# Substitutions in a minibinder against a bacterial nucleic acid-binding protein

The binder covers a patch on a bacterial nucleic acid-binding protein formed by two helical segments and their adjoining loops. Aromatic and aliphatic side chains lie there alongside polar and charged ones.

Target sequence: MNSILILNASPLILLGKADLLRIVGPLADFWIIPESVVAEVERKRSIGQYIAELEISSKTSQESIDEINPHVAAWDLGQGESEVLSLALQKGVGAKVVLDDLQARKCAKLFDIGLIGSVGLLVMAKRLGVIDAVKPEINKLREVGLRVDPDFLATIYQKISE

Starting binder, 78 residues: SKMTVDEAIILFIKIVRKVIKMEEGEADELIEEGKKVLKEIRAAGEKGIKEVFKKIYELFKDDPNFNKVMSKEEAEKF

Backbone model:
């Protein structure tokens, strides 16, 4: 079964800045980056490097969508998040979205869109043996700007015995 | 005069997103209630939408966040 992950700008930028894209790259067979997300990351002069890092172990695609799904549009999210969610609805059960923003995550949950965050990707990487521990890598994400509830992190660390 | 299923879903989302966005944390319980309502809208079809919206009001009328986003005049229309 081919796994597809659709990336929003924030997790792509944070993982890229934390030098973690090579670590998460193997977690999907295909990484989809919506064109609005490409444009957003391109303004930071980083998109080519980040795509290359993902492509060491995976495949990427830059995709557009003709129309934001009307149910997603009703949530009044940013353009990148709206494209991520709309592409996921178009692709169906084989695709998951990578979102860290709380409001975008709530939208994904309401529509039963498969969802994972940047922290979740690192937990998955440990589970699959790509990394030995999550805590050092999450600390790298926090150093580059990841905002996450400390109580949530404590729960995660307890569940994975770190 | 009749609302399509798609239009009803959009209206529900515009109402419920305000309540869900105001909820602290992940809002899992409210989201699960929202999923149930979406399923009811789809099952009711155009003919049953009015009754589904009466149920929506009854489910959320006592939620503090719902009351913050709905005026007294708007609530009296239900």
């Amino acid at each position: 079964m081919n796994s597809i992950l659709i990336l929003n700008a924030s997790p792509l930028i944070l993982l890229g800045k934390a030098d973690l894209l090579r670590i998460v790259g193997p977690l999907a067979d295909f990484w989809i980056i919506p064109e609005s997300v490409v444009a957003e990351v391109e303004r930071k002069r980083s998109i080519g490097q980040y795509i290359a890092e993902l492509e060491i172990s995976s495949k990427t695609s830059q995709e557009s969508i003709d129309e934001i799904n009307p149910h997603v549009a009703a949530w009044d999210l940013g353009q990148g998040e709206s494209e991520v969610l709309s592409l996921a609805l178009q692709k169906g059960v084989g695709a998951k979205v990578v979102l860290d923003d709380l409001q975008a995550r709530k939208c994904a949950k309401l529509f039963d869109i498969g969802l994972i965050g940047s922290v979740g990707l690192l937990v998955m990487a440990k589970r699959l043996g790509v990394i030995d521990a999550v805590k050092p890598e999450i600390n790298k994400l926090r150093e580059v700007g990841l905002r996450v509830d400390p109580d949530f992190l404590a729960t995660i660390y307890q569940k994975i015995s770190e | 005069s009749k609302m399509t299923v798609d239009e009803a879903i959009i209206l529900f989302i515009k109402i419920v997103r305000k309540v869900i966005k105001m909820e602290e944390g992940e809002a899992d319980e409210l989201i699960e209630e929202g999923k149930k309502v979406l399923k009811e809208i789809r099952a009711a079809g155009e003919k049953g939408i009015k009754e589904v919206f009466k149920k929506i009001y009854e489910l959320f009328k006592d939620d503090p966040n719902f009351n913050k986003v709905m005026s007294k005049e708007e609530a009296e229309k239900f």

One target segment presents Pro70, His71, Ala74 and Trp75, and the other presents Gln103, Lys106, Lys109, Leu110 and Phe111. The binder meets them with its first two helices and the connecting loop.

All structures and binding outcomes here are computed, and none has been measured. Each round modifies the baseline, the best design so far, which is initially the starting binder.

## Round 1: E26Q + I31Q + K35Y

Binder loop residue Glu26 forms salt bridges with target Arg105 and Lys109. In helix 2, Ile31 rests against target Lys106, Lys109 and Leu110, while Lys35 touches target Leu110 and pairs with Asp112.

The variant complex is likely looser than that of the baseline, which stays in place. The binder shifts and Gln26 has no steady partner. Gln31 hydrogen-bonds to target Lys109 and Asp112, and Tyr35 lies against target Phe111 and Asp112. These contacts probably fail to repay the lost salt bridges and nonpolar packing.

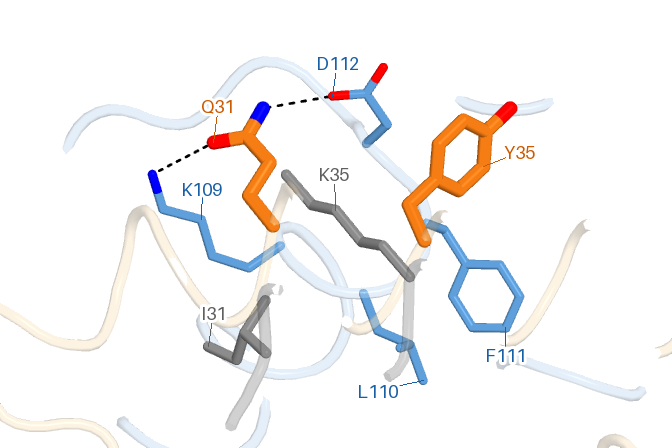
I31Q and K35Y with target Lys109, Leu110, Phe111 and Asp112, the old binder overlaid on the new pose (old side chains gray, new orange, target blue). Only one of the repeated predictions is pictured each time, with dashes for its possible hydrogen bonds; the description keeps to bonds found in a majority of the models.

## Round 2: E76D

Binder Glu76, in helix 4, has no lasting contact with the target. Under E76D, predicted affinity holds steady, and the baseline is kept. The aspartate also finds no partner, so shortening this side chain presumably matters little.

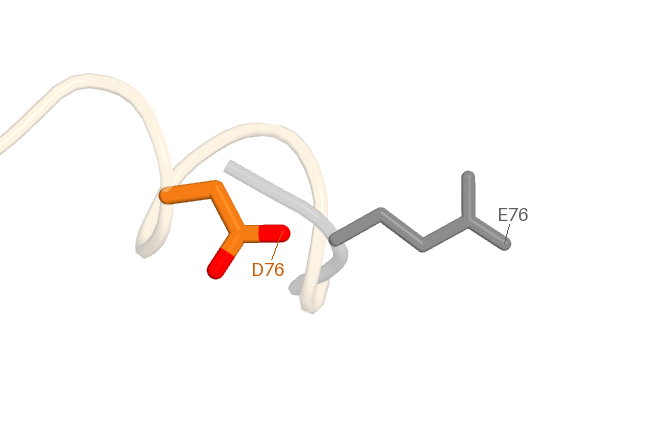
E76D, with the old binder overlaid on the new pose and no target residue near enough to show.

## Round 3: K21E

Binder Lys21, in helix 1, hydrogen-bonds to the backbone of target Trp75 and lies against Trp75 and Gln103. With K21E, the binder is expected to bind more tightly, and this variant becomes the baseline.

Glu21 keeps only the Gln103 contact, and binder Glu26 loses its bridge to target Arg105, so the contacts do not explain the gain. A negative charge may simply suit the neighborhood of target Lys106 better than a positive one.

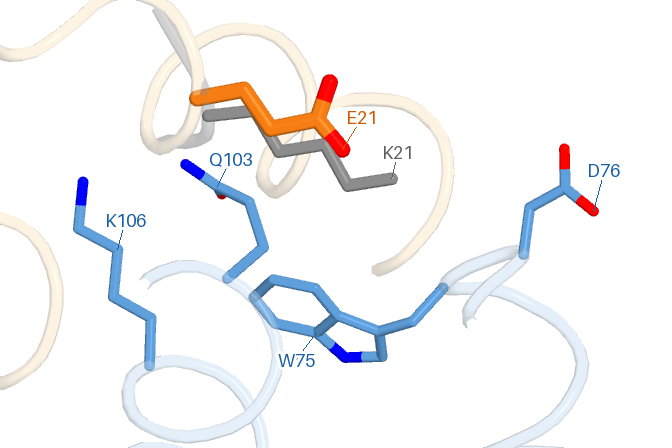
K21E with target Trp75, Asp76, Gln103 and Lys106.

## Round 4: I9K + V16I + V37I

Binder Ile9, in helix 1, leans on target His71. Val16 in helix 1 and Val37 in helix 2 have no steady target contact.

The resulting complex is likely far looser, and the baseline stands. No reliable binding position emerges. Placing a charge where isoleucine meets the histidine ring is a plausible cause, although this round cannot separate the three substitutions.

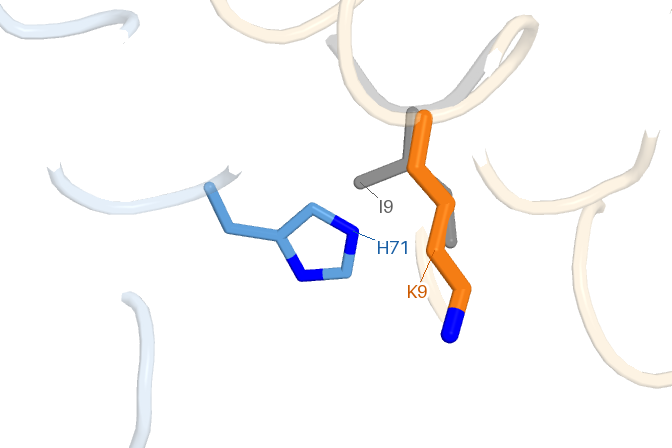
I9K with target His71.

## Round 5: I20L + A27K + I31E

Binder Ile20, in helix 1, sits against target Trp75 and Lys106, and its backbone hydrogen-bonds to that lysine. Loop residue Ala27 grazes the same lysine, and Ile31 covers target Lys106, Lys109 and Leu110.

Under these substitutions, predicted affinity falls sharply, and none is kept. The binder cannot be placed with confidence. Glu31 may introduce charge where nonpolar packing is needed, and Lys27 may repel target Lys106.

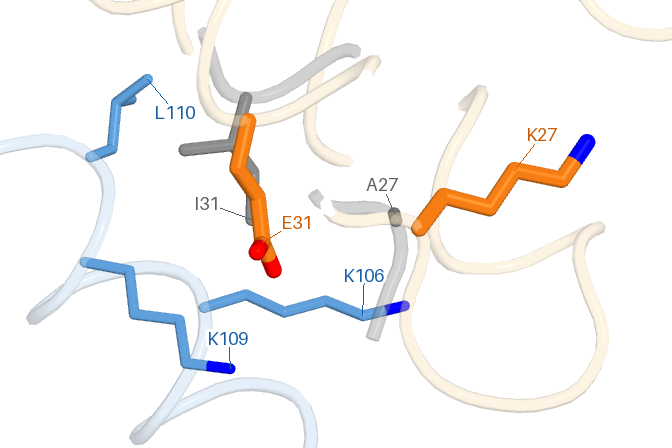
I31E and A27K with target Lys106, Lys109 and Leu110.

## Round 6: D6E + V16I + V37I

Binder Asp6, in helix 1, hydrogen-bonds to target His71, while Val16 and Val37 lack steady target partners. With these substitutions, the binder is expected to bind more tightly, and all three enter the baseline.

Glu6 keeps the hydrogen bond and also packs against His71, plausibly thanks to its extra methylene group. Ile16 brushes target Leu110, Ile37 stays off the interface, and binder Lys35 gains a hydrogen bond to the backbone of target Lys109. The credit cannot be divided, but the result points to I9K as the trouble in round 4.

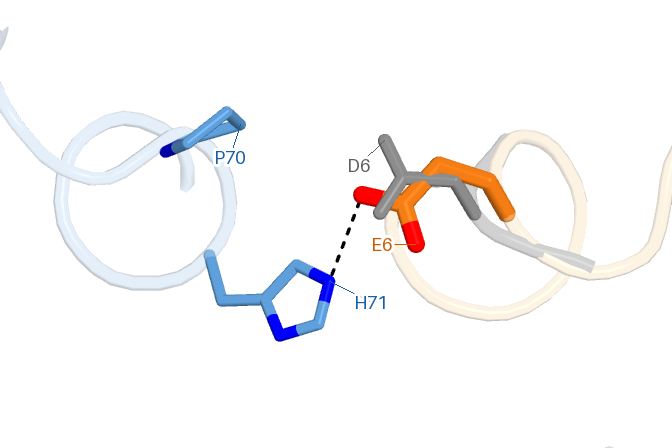
D6E with target Pro70 and His71.

## Round 7: E6Y + I9S + I13M

Binder Glu6, Ile9 and Ile13 line one face of helix 1. All touch target His71, and Ile13 also reaches target Ala74 and Phe111.

This complex is likely much looser, so the baseline is unchanged. Tyr6 lies against target Pro70 and His71 without a hydrogen bond, Ser9 bonds to His71, and Met13 extends to target Trp75 and Leu110. Broader contact need not mean better fit: small, polar serine and flexible methionine may replace the branched isoleucines poorly.

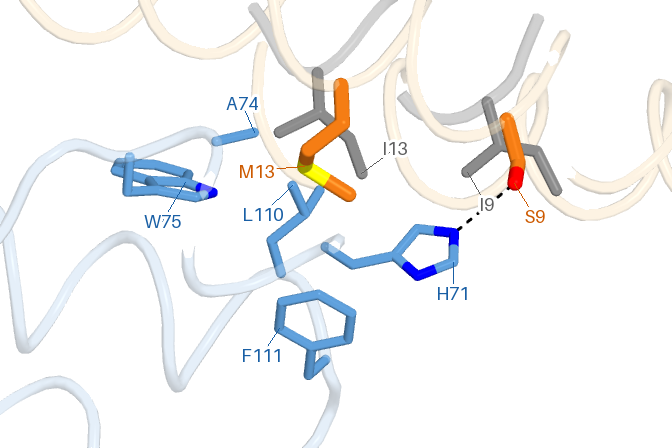
I13M and I9S with target His71, Ala74, Trp75, Leu110 and Phe111.

## Round 8: I9K

Binder Ile9, which rests on target His71, now changes alone. Under I9K, computed affinity drops steeply, and the substitution is discarded.

Lys9 finds no steady partner, the binder shifts, and its Ile13 leaves target His71 and Phe111. A nonpolar side chain appears to suit the histidine ring much better than a charged one.

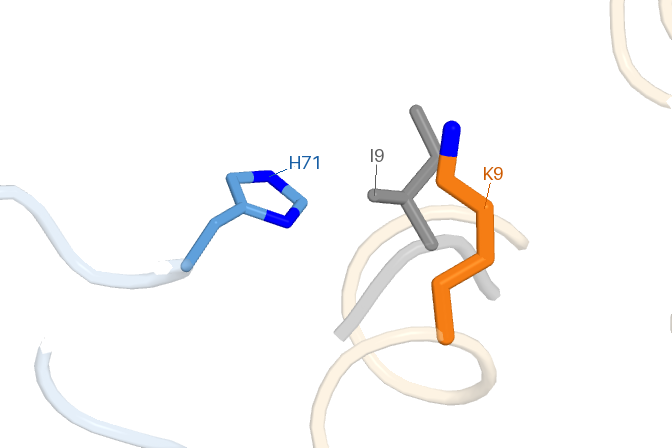
I9K with target His71.

## Round 9: M3L

Binder Met3 precedes helix 1 and makes no steady target contact. With M3L, the binder is expected to bind about as tightly, and the baseline keeps methionine. Leucine likewise stays off the interface, which probably explains the indifference.

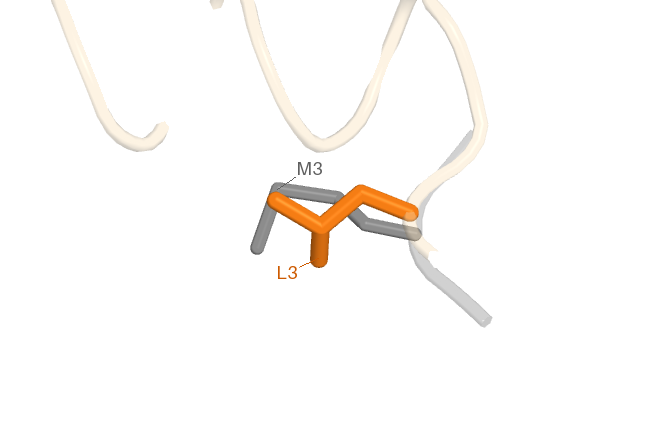
M3L, with no target residue near enough to show.

## Round 10: I10D + I31F + R42N

Binder Ile10, in helix 1, lightly touches target Pro70, His71 and Ala74. In helix 2, Ile31 lies against target Lys106, Lys109 and Leu110, and Arg42 just reaches His71.

The complex is likely far looser than with the baseline, which is retained. No dependable arrangement is predicted. A charge beside nonpolar surface at position 10, or an oversized ring at 31, could be responsible.

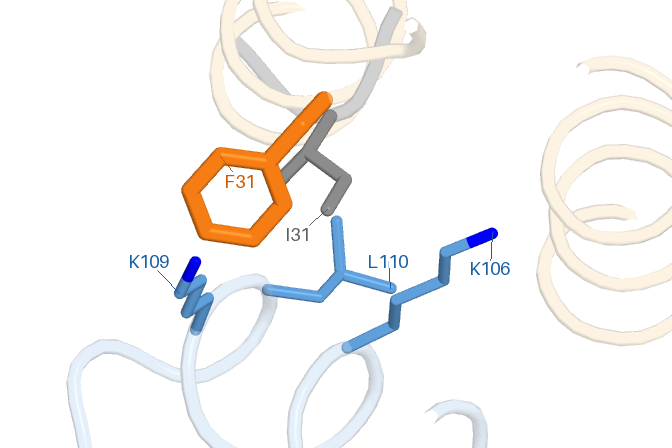
I31F with target Lys106, Lys109 and Leu110.

## Round 11: R17W + I20Y + G34D

Binder Arg17, in helix 1, lies against target Trp75 and hydrogen-bonds to its backbone. Ile20 contacts target Trp75 and Lys106, and Gly34, in helix 2, skims target Leu110.

Under this combination, modelled affinity goes down greatly, and the baseline stands. The binder's position is too uncertain to assign contacts. Two large rings may crowd Trp75, and aspartate may be a poor neighbor for Leu110.

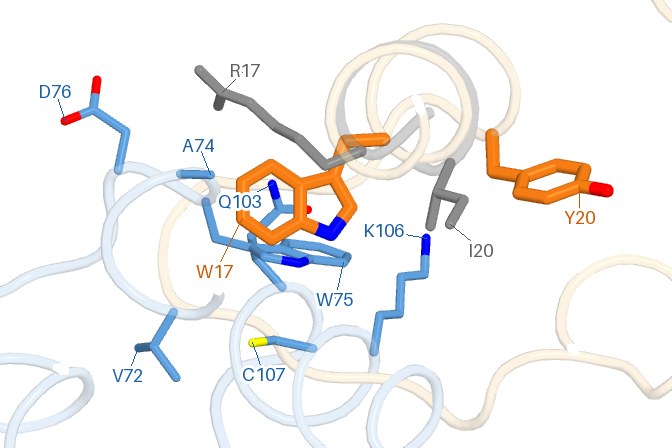
R17W and I20Y overlaid on the earlier pose, with target residues including Ala74, Trp75, Gln103 and Lys106.

## Round 12: E6S + G34A + S71T

Binder Glu6 bonds to and packs against target His71, and Gly34 grazes target Leu110. Binder Ser71, in helix 4, has no steady target contact.

With these substitutions, the binder is expected to bind much less tightly, and none is adopted. Ser6 keeps the hydrogen bond without the packing, and neither Ala34 nor Thr71 holds a target contact. The binder shifts, drawing its Ile9 and Ile13 off target His71. Shortening residue 6 or adding a methyl group at 34 may contribute.

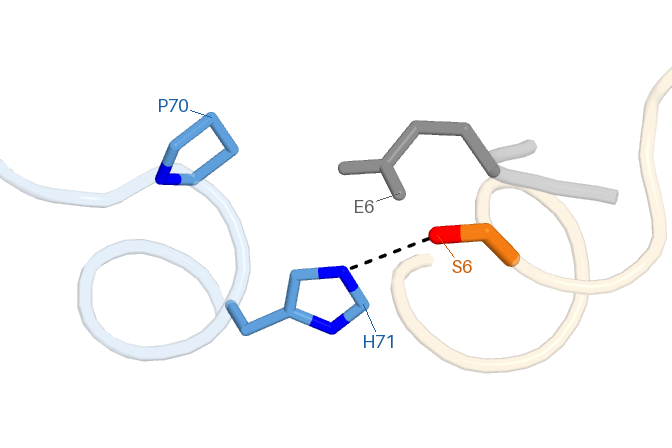
E6S with target Pro70 and His71.

## Round 13: E6D + E21K + K54E

Binder Glu6 engages target His71, Glu21 touches target Gln103, and Lys54, in helix 3, has no steady target partner. The first two substitutions restore starting residues.

The complex is likely far looser, leaving the baseline in place. Asp6 retains only the hydrogen bond, Lys21 grazes target Lys106, and Glu54 stays off the interface. The result fits a preference for glutamate at 6 and 21, though K54E may also matter.

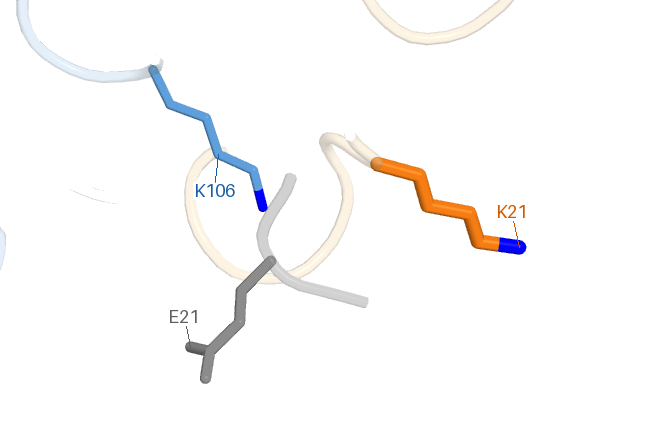
E21K with target Lys106, the old binder overlaid on the new pose.

## Round 14: E6D + E24P + S71T

Binder Glu6 contacts target His71, whereas the binder's loop residue Glu24 and its Ser71 make no steady target contact. Under these substitutions, predicted affinity goes down, and the baseline is kept.

Asp6 again hydrogen-bonds to His71 without packing against it, while Pro24 and Thr71 gain no partners. The shorter reach at position 6 is a reasonable suspect, but it is not isolated.

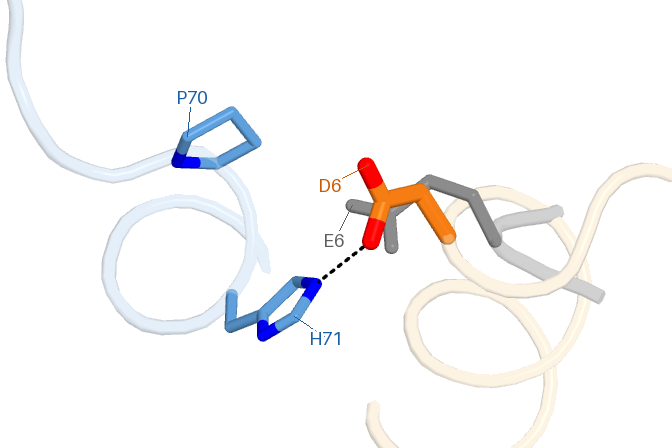
E6D with target Pro70 and His71.

## Round 15: I9S + R17M + L38I

Binder Ile9 meets target His71, Arg17 holds target Trp75, and Leu38, in helix 2, rests on target Leu110. With all three replaced, the binder is expected to bind far less tightly, and the variant is set aside.

Ser9 loses His71, as does binder Glu6, while Ile38 keeps Leu110. Met17 spreads over target His71, Ala74, Trp75 and Phe111 but cannot donate arginine's hydrogen bond. The losses along helix 1 probably outweigh the added packing.

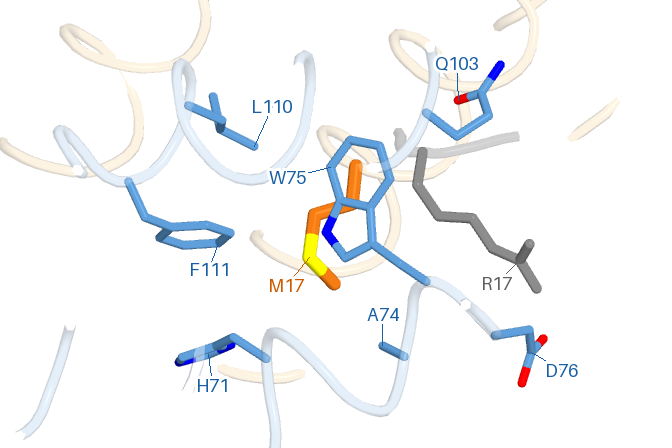
R17M with target residues including His71, Ala74, Trp75 and Phe111.

## Round 16: I9S + I13N + L38F

Binder Ile9 touches target His71, Ile13 spans target His71, Ala74 and Phe111, and Leu38 meets target Leu110. The variant complex is likely much looser, and the baseline remains.

Ser9 only brushes His71. Asn13 hydrogen-bonds to target Trp75 and the His71 backbone, and Phe38 reaches both Leu110 and Phe111. Polar groups must shed water to enter an interface, and the new bonds may not cover that cost.

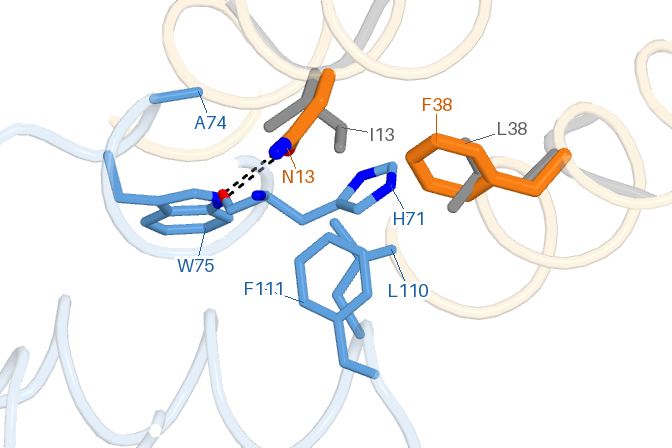
I13N and L38F with target His71, Ala74, Trp75, Leu110 and Phe111.

## Round 17: R17M

Binder Arg17, which lies along target Trp75 and bonds to its backbone, is replaced alone. Under R17M, predicted affinity falls steeply, so arginine stays.

No trustworthy binding position is found. Methionine offers a long nonpolar chain but no side-chain hydrogen-bond donor, which suggests that arginine's charged tip helps anchor the helix.

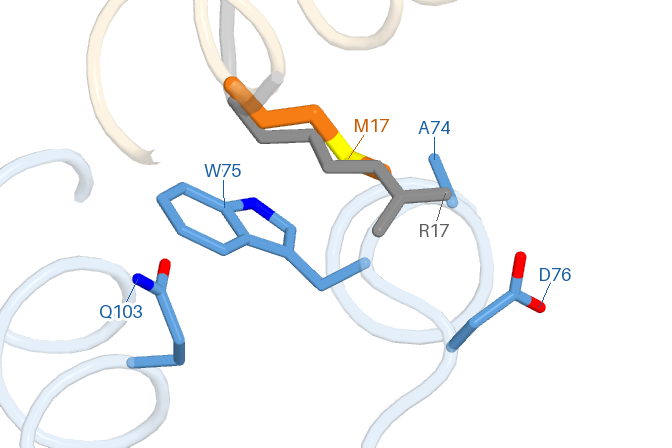
R17M with target Ala74, Trp75, Asp76 and Gln103.

## Round 18: E24P

Binder Glu24 lies between helices 1 and 2 without a steady target contact. With E24P, the binder is expected to bind about as tightly, and the baseline is unchanged.

Pro24 also lacks a partner, yet the binder shifts and its Ile9 and Ile13 leave target His71. Similar losses accompany the large predicted decline in round 12, so contacts alone do not explain these outcomes. This result also directs suspicion in round 14 toward E6D or S71T.

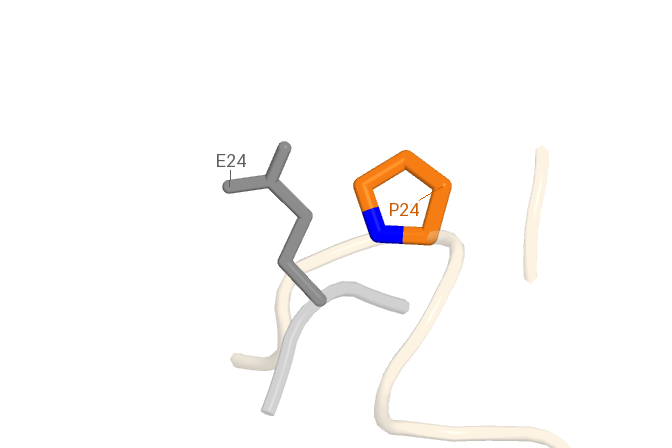
E24P, with the old binder overlaid on the new pose and no target residue near enough to show.

## Round 19: D63L

Binder Asp63 sits in a loop with no steady target contact. The complex bearing D63L is likely no different in strength, and the baseline is retained.

Leu63 stays off the interface. Binder Ile13 gains contact with target Trp75, and the backbone of binder Glu23 loses its bond to target Lys106, changes that may be minor or may cancel.

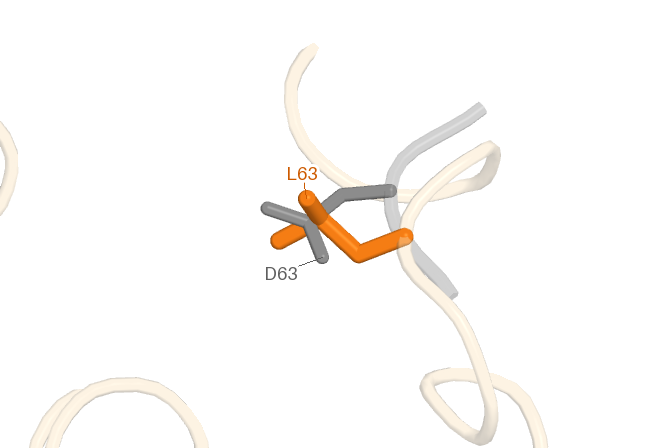
D63L, with no target residue near enough to show.

## The final design and the target's preferences

The best design comes from round 6 and carries D6E + V16I + K21E + V37I. It is predicted to bind far more tightly than the starting binder, with a confidently modelled interface.

Final sequence: SKMTVEEAIILFIKIIRKVIEMEEGEADELIEEGKKILKEIRAAGEKGIKEVFKKIYELFKDDPNFNKVMSKEEAEKF

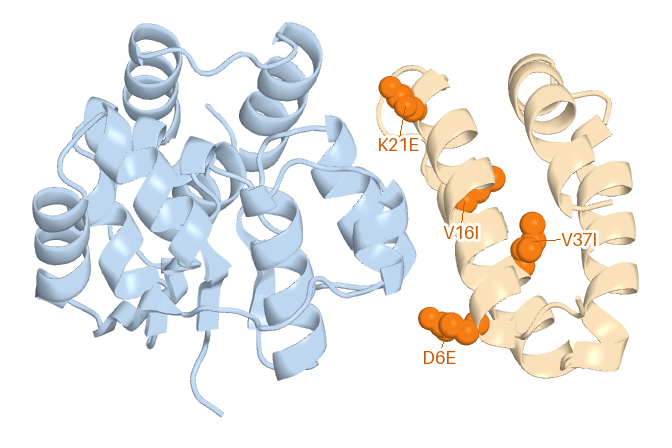
The final complex, with the target pale blue, the binder pale orange and side chains that differ from the start as orange spheres.

Along binder helix 1, the predictions favor branched nonpolar side chains: Ile9 on target His71, Ile13 on His71, Ala74 and Phe111, and Ile20 on Trp75 and Lys106. Around them they favor Glu6 reaching target His71, Arg17 bonding to the backbone of target Trp75, and Glu21 beside target Gln103. Single substitutions support the choices at 9, 17 and 21, while the others rest on combined changes.

In the favored design, the binder's loop offers backbone hydrogen bonds to target Lys106 and the acidic Glu26 and Asp28 to target Lys109. Helix 2 places aliphatic Ile31 and Leu38 against target Leu110, keeps a small Gly34 nearby, and pairs Lys35 with target Asp112.

The predictions argue most directly against lysine at binder position 9 or 21 and methionine at 17. More tentatively, they disfavor shorter side chains at 6, polar ones at 9, 13 or 31, and bulky rings at 17, 20 or 31.